The target is a bacterial DUF4262 domain-containing protein.

Target sequence: MKIPSSMQAELAEWNNGNGITLDSWVGCEGNFRLAVGYASIFWPEFVEFEDYIFVHGFSVDSVRGFEAQSGSTPKLIEWVINHLHLSDIQHYGCDDISKDKIILLGNTLKEIYEAKLKFTFPTKPCRVEFHQPDDDEDLMQYQISFWQTKHDEYSNSR

Starting minibinder sequence: MTPEEFEKLYELINEVGFSYGQSGKEELYDEYEEKAREIIEKQNLTEEEKDYLMRLFSATAKFSYFGYKRFEERR

Modelled complex:
């Protein structure tokens, strides 16, 4: 894993300037309870619900609300329900969020989602997208989501 | 406000933003923004918290509308 440039100076200062690796650094600075929390974010549970695949913990009421909207499709519903704002992995008041960290985590989550969705649902291909906004400094617009590719054909048939 | 109550509010504001985008009607943005603002202004929140939630609405609304437009543009 490449070290984000915003972290390089911090990590380089450890050990009297000899540096520290990310795994050793989190071993020194981390909180073991938070490691459990991060596992749920970086290895999420995906579930089937009717003809959808969602992240576990989704709201059925939200699904029904979106289904009632004119112009909604299963593809749009999966897209919306499965989103995660990268900046919200931590609290909204977190002051060390940066573009390079967000991009690293978003690309990492995309690989993880692709692997786990394929493993969990080998006969139901999904597409994962890490959305990066046109205004690349609008950190809140960096989001990941996914949808089943079978819904590409469904949206075309309407 | 408890953390749980804040999380429920966060989810509600997200849903308002997504509903805007899924409407497929760019001209409705101001109506949905006002809906989000009315929900937020009822809450016992600091001005910083209100600003955060309004920015959340905006980011989510734009993301959802981008998805709507992208999925209409078949490849």
């Amino acid at each position: 894993m490449k070290i984000p440039s915003s972290m390089q100076a911090e990590l380089a200062e450890w050990n009297n300037g000899n540096g520290i690796t990310l795994d050793s650094w989190v071993g020194c600075e981390g909180n073991f309870r938070l490691a459990v929390g991060y596992a749920s974010i970086f290895w999420p549970e995906f579930v089937e619900f009717e003809d959808y695949i969602f992240v576990h913990g989704f709201s059925v009421d939200s699904v029904r609300g979106f289904e009632a909207q004119s112009g909604s499709t299963p593809k749009l519903i999966e897209w919306v329900i499965n989103h995660l704002h990268l900046s919200d992995i931590q609290h909204y008041g977190c002051d060390d969020i940066s573009k390079d960290k967000i991009i690293l985590l978003g690309n990492t989550l995309k690989e993880i989602y692709e692997a786990k969705l394929k493993f969990t649902f080998p006969t139901k291909p999904c597409r994962v997208e890490f959305h990066q906004p046109d205004d690349d400094e609008d950190l809140m617009q960096y989001q990941i989501s996914f949808w089943q590719t079978k819904h590409d054909e469904y949206s075309n048939s309407r | 406000m408890t953390p749980e109550e804040f999380e429920k509010l966060y989810e509600l504001i997200n849903e308002v933003g997504f509903s805007y985008g899924q409407s497929g009607k760019e001209e409705l943005y101001d109506e949905y923004e006002e809906k989000a603002r009315e929900i937020i202004e009822k809450q016992n929140l600091t001005e910083e918290e209100k600003d955060y939630l309004m920015r959340l609405f905006s980011a989510t609304a734009k993301f959802s509308y981008f998805g709507y437009k992208r999925f209409e543009e078949r490849r």

All structures and outcomes here are computational predictions, and none comes from an assay.

## Step 1: Y52W

The first swap enlarges Y52, in the binder's third helix, to tryptophan. The starting design has no reliable placement on the target, so the tyrosine's partners are unknown. The predicted effect of Y52W on binding is neutral. The placement stays uncertain, and the starting design remains the current lead.

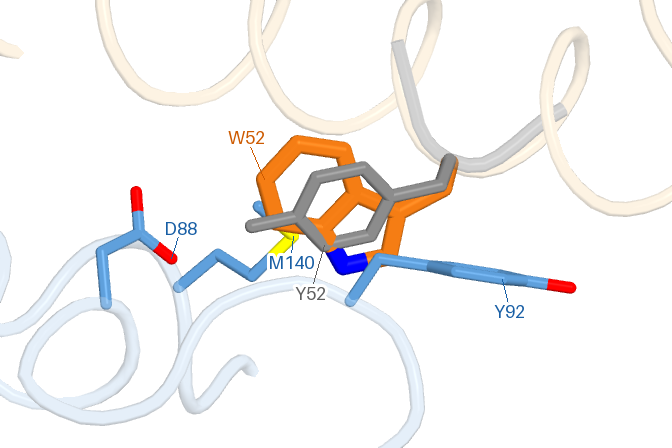
Y52W near target D88, Y92 and M140, with the old side chain in gray, the new one in orange and target residues in blue. Only one of the repeated predictions is pictured each time, with dashes for its possible hydrogen bonds; the text counts only contacts that most of the models share.

## Step 2: F71V

F71, also in the third helix and without assignable contacts, gives up its ring for a small branched side chain. The binder with F71V is predicted to be comparable to the current lead. It too lacks a dependable pose.

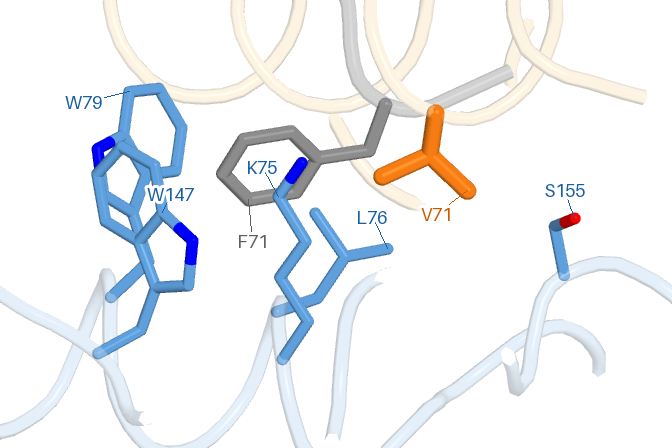
F71V with target K75, L76, W79 and W147.

## Step 3: E15Q

E15Q removes a negative charge from the binder's first helix, at a position whose partners are undefined. For this binder, the swap is modelled as binding-neutral. The complex remains unresolved.

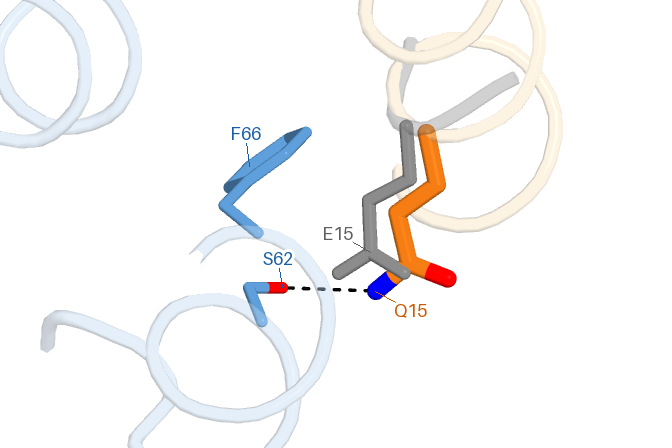
E15Q beside target S62 and F66.

## Step 4: L56I

L56I moves a side-chain branch closer to the backbone of the still unplaced third helix. The swap is expected to leave binding as it is. No trustworthy contacts emerge.

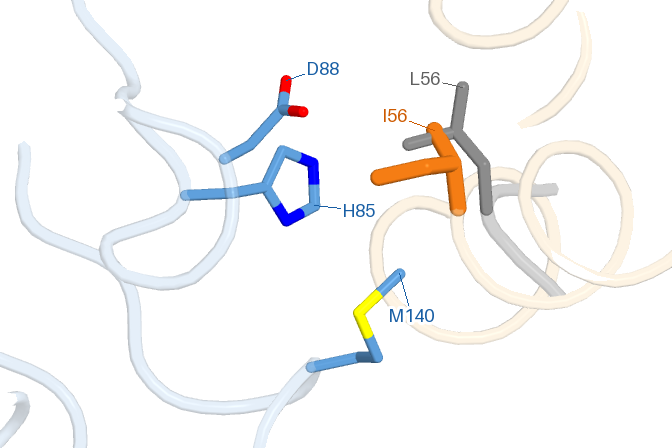
L56I with target H85, D88 and M140.

## Step 5: N14Q

N14Q lengthens a first-helix amide, again of unknown contacts, by one methylene. With this swap, the binder's computed hold on the target is unchanged. Its position is still in doubt.

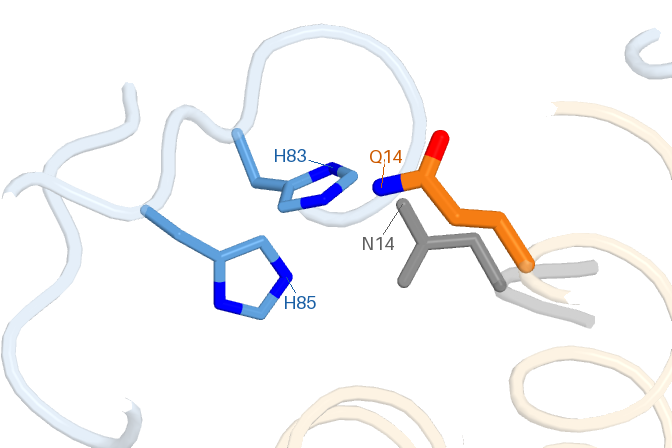
N14Q near target H83 and H85.

## Step 6: A59L

A59, in the third helix and with no established partners, becomes a bulkier leucine. The predicted effect of A59L on binding is negative. Crowding is conceivable, but neither design is placed firmly enough to show a cause, and alanine stays.

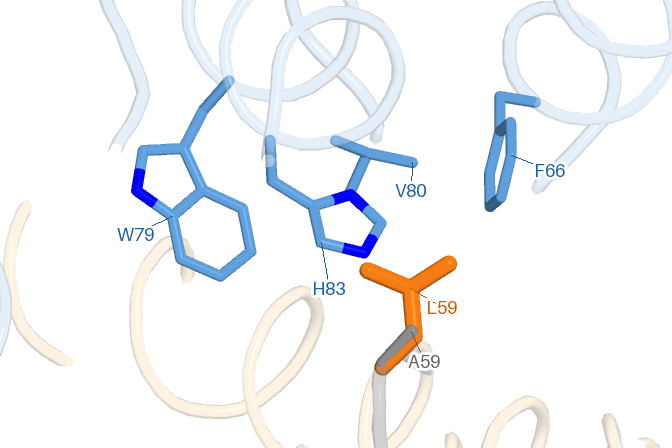
A59L with target F66, W79, V80 and H83, the old binder laid onto the new pose.

## Step 7: R70D

R70D shortens a third-helix side chain of uncertain surroundings and reverses its charge. The resulting binder is a predicted match for the current lead. It offers no reliable interface to interpret.

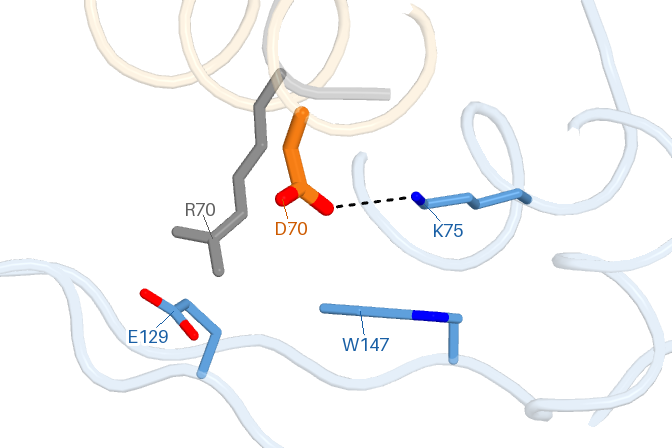
R70D near target K75, E129 and W147.

## Step 8: Q22A

Q22, in the first helix and likewise without defined contacts, is trimmed to alanine. For this binder, Q22A is computed to be binding-neutral. The pose is unsettled, and the starting sequence is still the current lead.

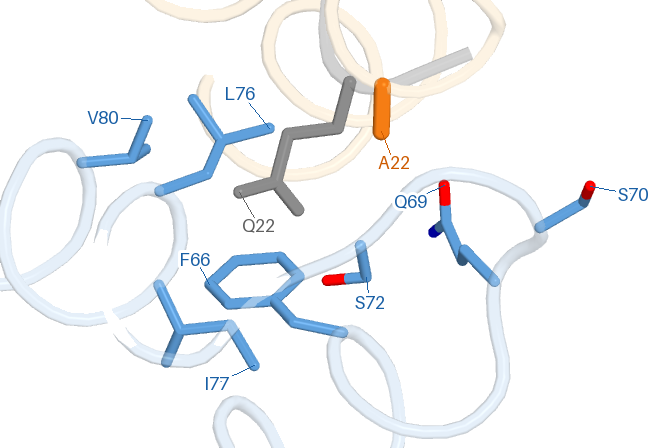
Q22A with target F66, Q69, S72 and L76.

## Step 9: R74E

R74E reverses a charge at the end of the third helix, where the arginine has no assignable partner. The swap is predicted to strengthen binding. The binder now adopts a well-defined pose, in which E74 forms a salt bridge with target K75. An arginine would probably be repelled by that lysine, whereas glutamate is attracted to it. R74E is carried forward.

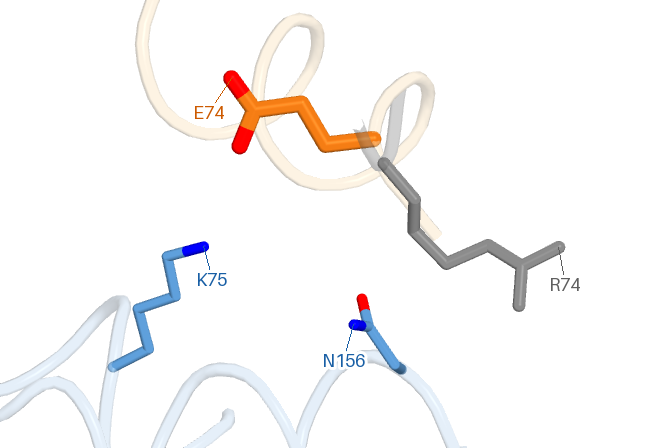
R74E beside target K75 and N156.

## Step 10: R75T

The binder's last residue, R75, lies just beyond the helix and rests against target S155. With R75T, the modelled hold on the target is unchanged. Threonine meets the same serine, suggesting that this contact needs neither length nor charge. The swap is not kept.

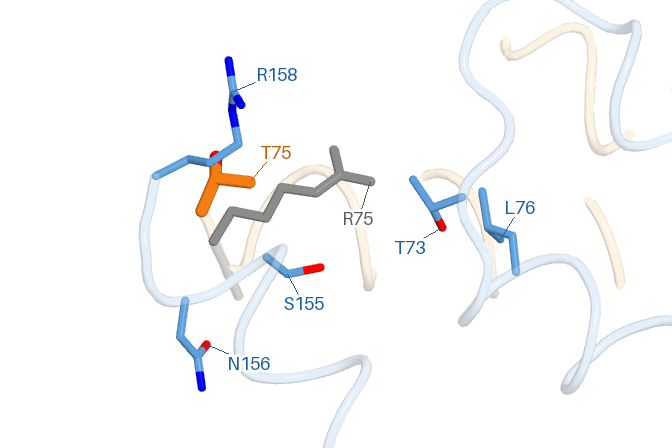
R75T with target S155, N156 and R158.

## Step 11: F18I

F18I replaces a first-helix ring that lies against target F66, V80 and H83. Its predicted effect on binding is strongly positive. I18 keeps the contacts with F66 and V80 but leaves H83. Elsewhere, binder E7 reaches target H91, and the backbone of binder F63 hydrogen-bonds to target W79. The smaller hydrophobic residue may fit this patch better, letting both helices settle. F18I joins R74E in the current lead.

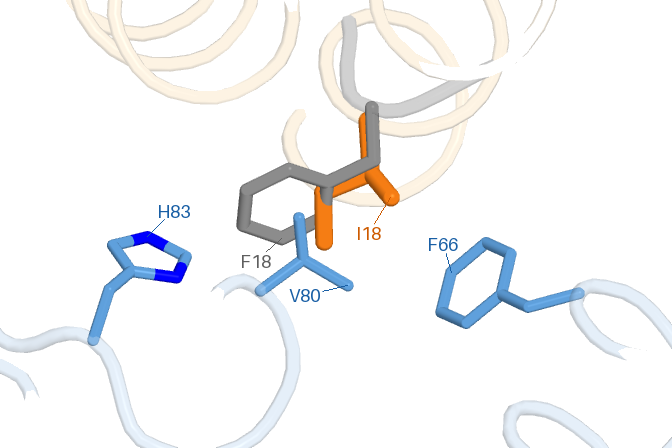
F18I with target F66, V80 and H83.

## Step 12: Q22L

Binder Q22, a turn further along, only grazes target F66, Q69, S70, L76, I77 and V80. The binder with Q22L is predicted to be stronger than the current lead. L22 nestles against target F66, Q69, S72 and L76 and forms a main-chain hydrogen bond with the backbone of G71. Binder S19 gains a hydrogen bond to target Q69, and binder Y68 meets target G71.

Leucine probably suits this partly nonpolar site better than an amide does. The earlier alanine, tried in an unplaced binder, is not directly comparable. Q22L is carried forward.

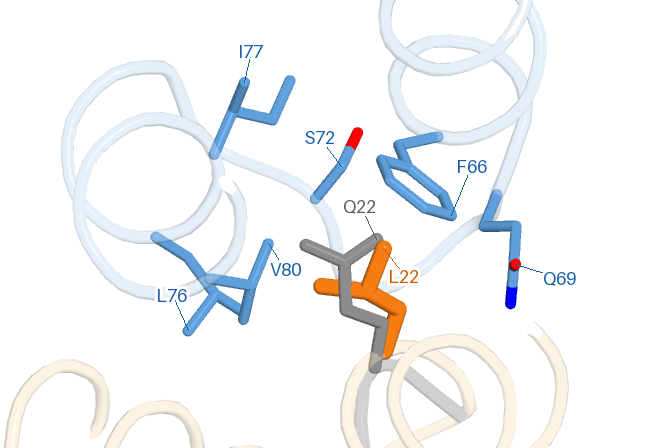
Q22L among target F66, Q69, S72 and L76.

## Step 13: T60F

T60F puts an aromatic ring in place of a third-helix threonine that hydrogen-bonds to target H85. For this binder, the swap is expected to hinder binding severely. F60 contacts target H83 and H85, but the hydrogen bond is gone, and binder Y10 loses target D88 and H91. New contacts from binder M1, R55 and L56 do not compensate. The ring's bulk seems to shift the interface, and threonine is retained.

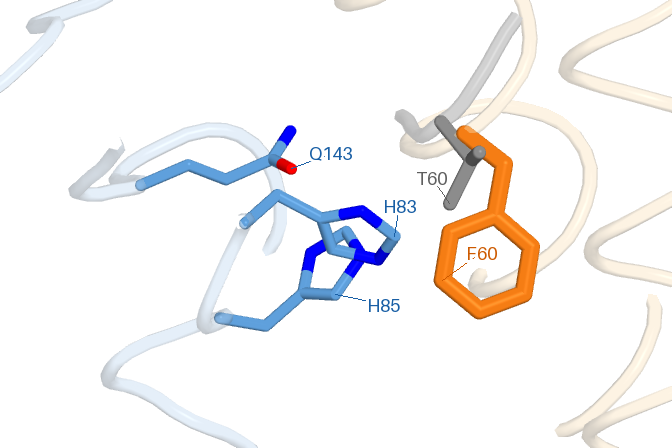
T60F with target H83, H85 and Q143.

## Step 14: G67I

G67I adds a branched side chain where the third helix just brushes target L76 and W79. The swap is predicted to weaken binding greatly. I67 presses on W79 and some contacts form elsewhere, but binder N14 and L22 lose their hydrogen bonds to target H83 and G71, and binder E15 leaves target F66. Glycine, which is kept, probably allows a close approach to the tryptophan that isoleucine obstructs.

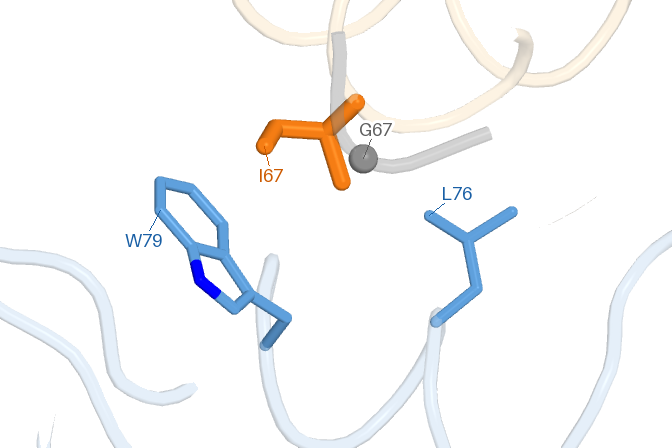
G67I beside target L76 and W79.

## Step 15: F6E

F6, early in the first helix, leans on target H91 and Y92. With F6E, the binder's computed hold stays about the same. E6 only skims H91, and binder E7 and Y10 lose hydrogen bonds to target H91 and D88. New packing by binder Y52 and L56 around target D88 and M140 may offset these losses. The current lead stands.

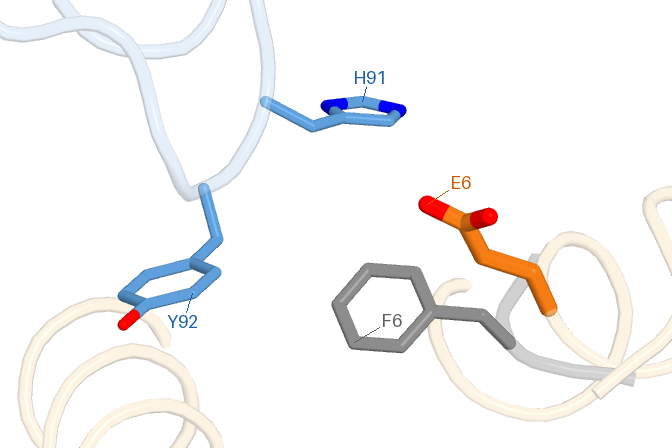
F6E near target H91 and Y92.

## Step 16: E15N

Binder E15, which now hydrogen-bonds to target S62 and lies against F66, becomes a shorter, uncharged asparagine. The predicted effect on binding is neutral. N15 preserves both interactions, so the charge appears dispensable. The swap is not adopted.

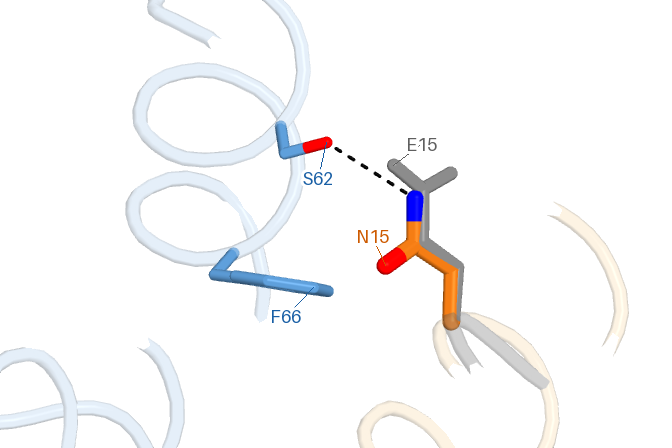
E15N with target S62 and F66.

## Step 17: L56F

L56F enlarges a third-helix residue that touches target H85. This binder is modelled as comparable to the current lead. F56 keeps H85 and also reaches target M140, while binder E48 loses its hydrogen bond to target G93. Gain and loss may cancel, and leucine remains.

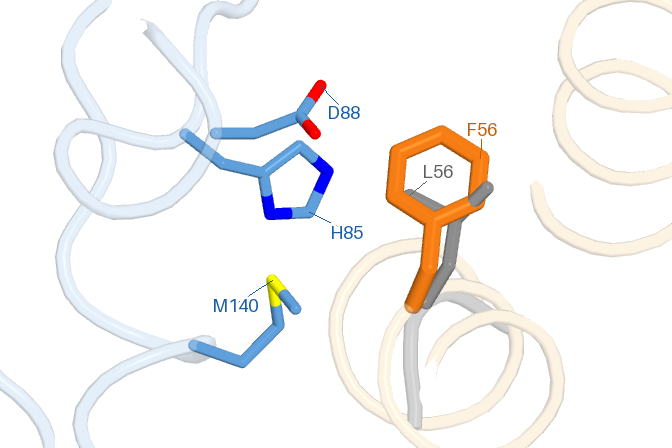
L56F near target H85, D88 and M140.

## Step 18: N14S

N14S shortens a first-helix side chain that hydrogen-bonds to target H83. For this binder, the swap is predicted to be binding-neutral. S14 scarcely reaches the histidine, which suggests that the bond contributes little overall. The current lead keeps asparagine.

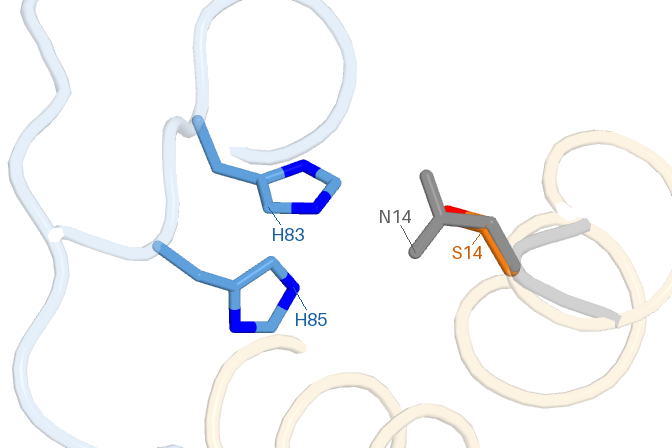
N14S beside target H83 and H85.

## Step 19: E48T

E48, early in the third helix, rests on target Y92 and hydrogen-bonds to the backbone of G93. E48T is expected to leave binding as it is. Threonine retains the Y92 contact without the hydrogen bond, and binder R75 picks up target R158. The lost bond may be one that water readily replaces. The swap is not kept.

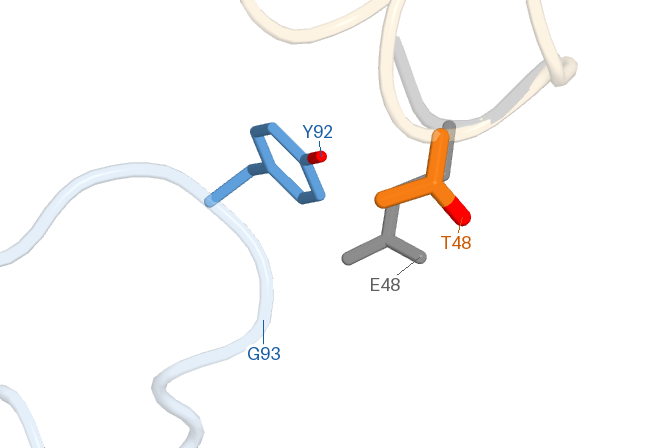
E48T with target Y92 and G93.

## The final design and the target's preferences

The best design in the series is F18I/Q22L/R74E. It has a confidently modelled interface and is predicted to bind far better than the start.

Final sequence: MTPEEFEKLYELINEVGISYGLSGKEELYDEYEEKAREIIEKQNLTEEEKDYLMRLFSATAKFSYFGYKRFEEER

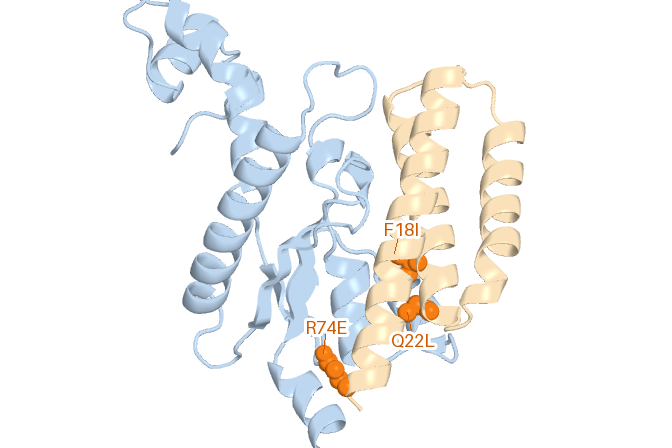
The final complex, with the target in pale blue, the binder in pale orange and the side chains that differ from the start as orange spheres.

The predictions favor medium-sized aliphatic residues on the binder's first helix, facing the target patch formed by F66, L76 and V80. Isoleucine is much preferred to phenylalanine at position 18, and leucine is preferred to glutamine at 22. At the end of the third helix, they favor an acidic residue at 74, opposite target K75.

In the final model, binder F63, F66 and F71 surround target W79, binder R70 pairs with target E129, and binder Y10 and Y52 hydrogen-bond to target D88. How much each contributes remains open, because these positions are either unvaried or varied only before the binder has a reliable pose. Binder positions 6, 14, 15, 48, 56 and 75 tolerate the swaps tried, sometimes despite a lost hydrogen bond.

What the predictions disfavor is added bulk in the middle of the third helix. They favor a small hydrogen-bonding threonine at 60, facing target H85, glycine at 67, next to target W79, and, on less certain structural grounds, alanine at 59.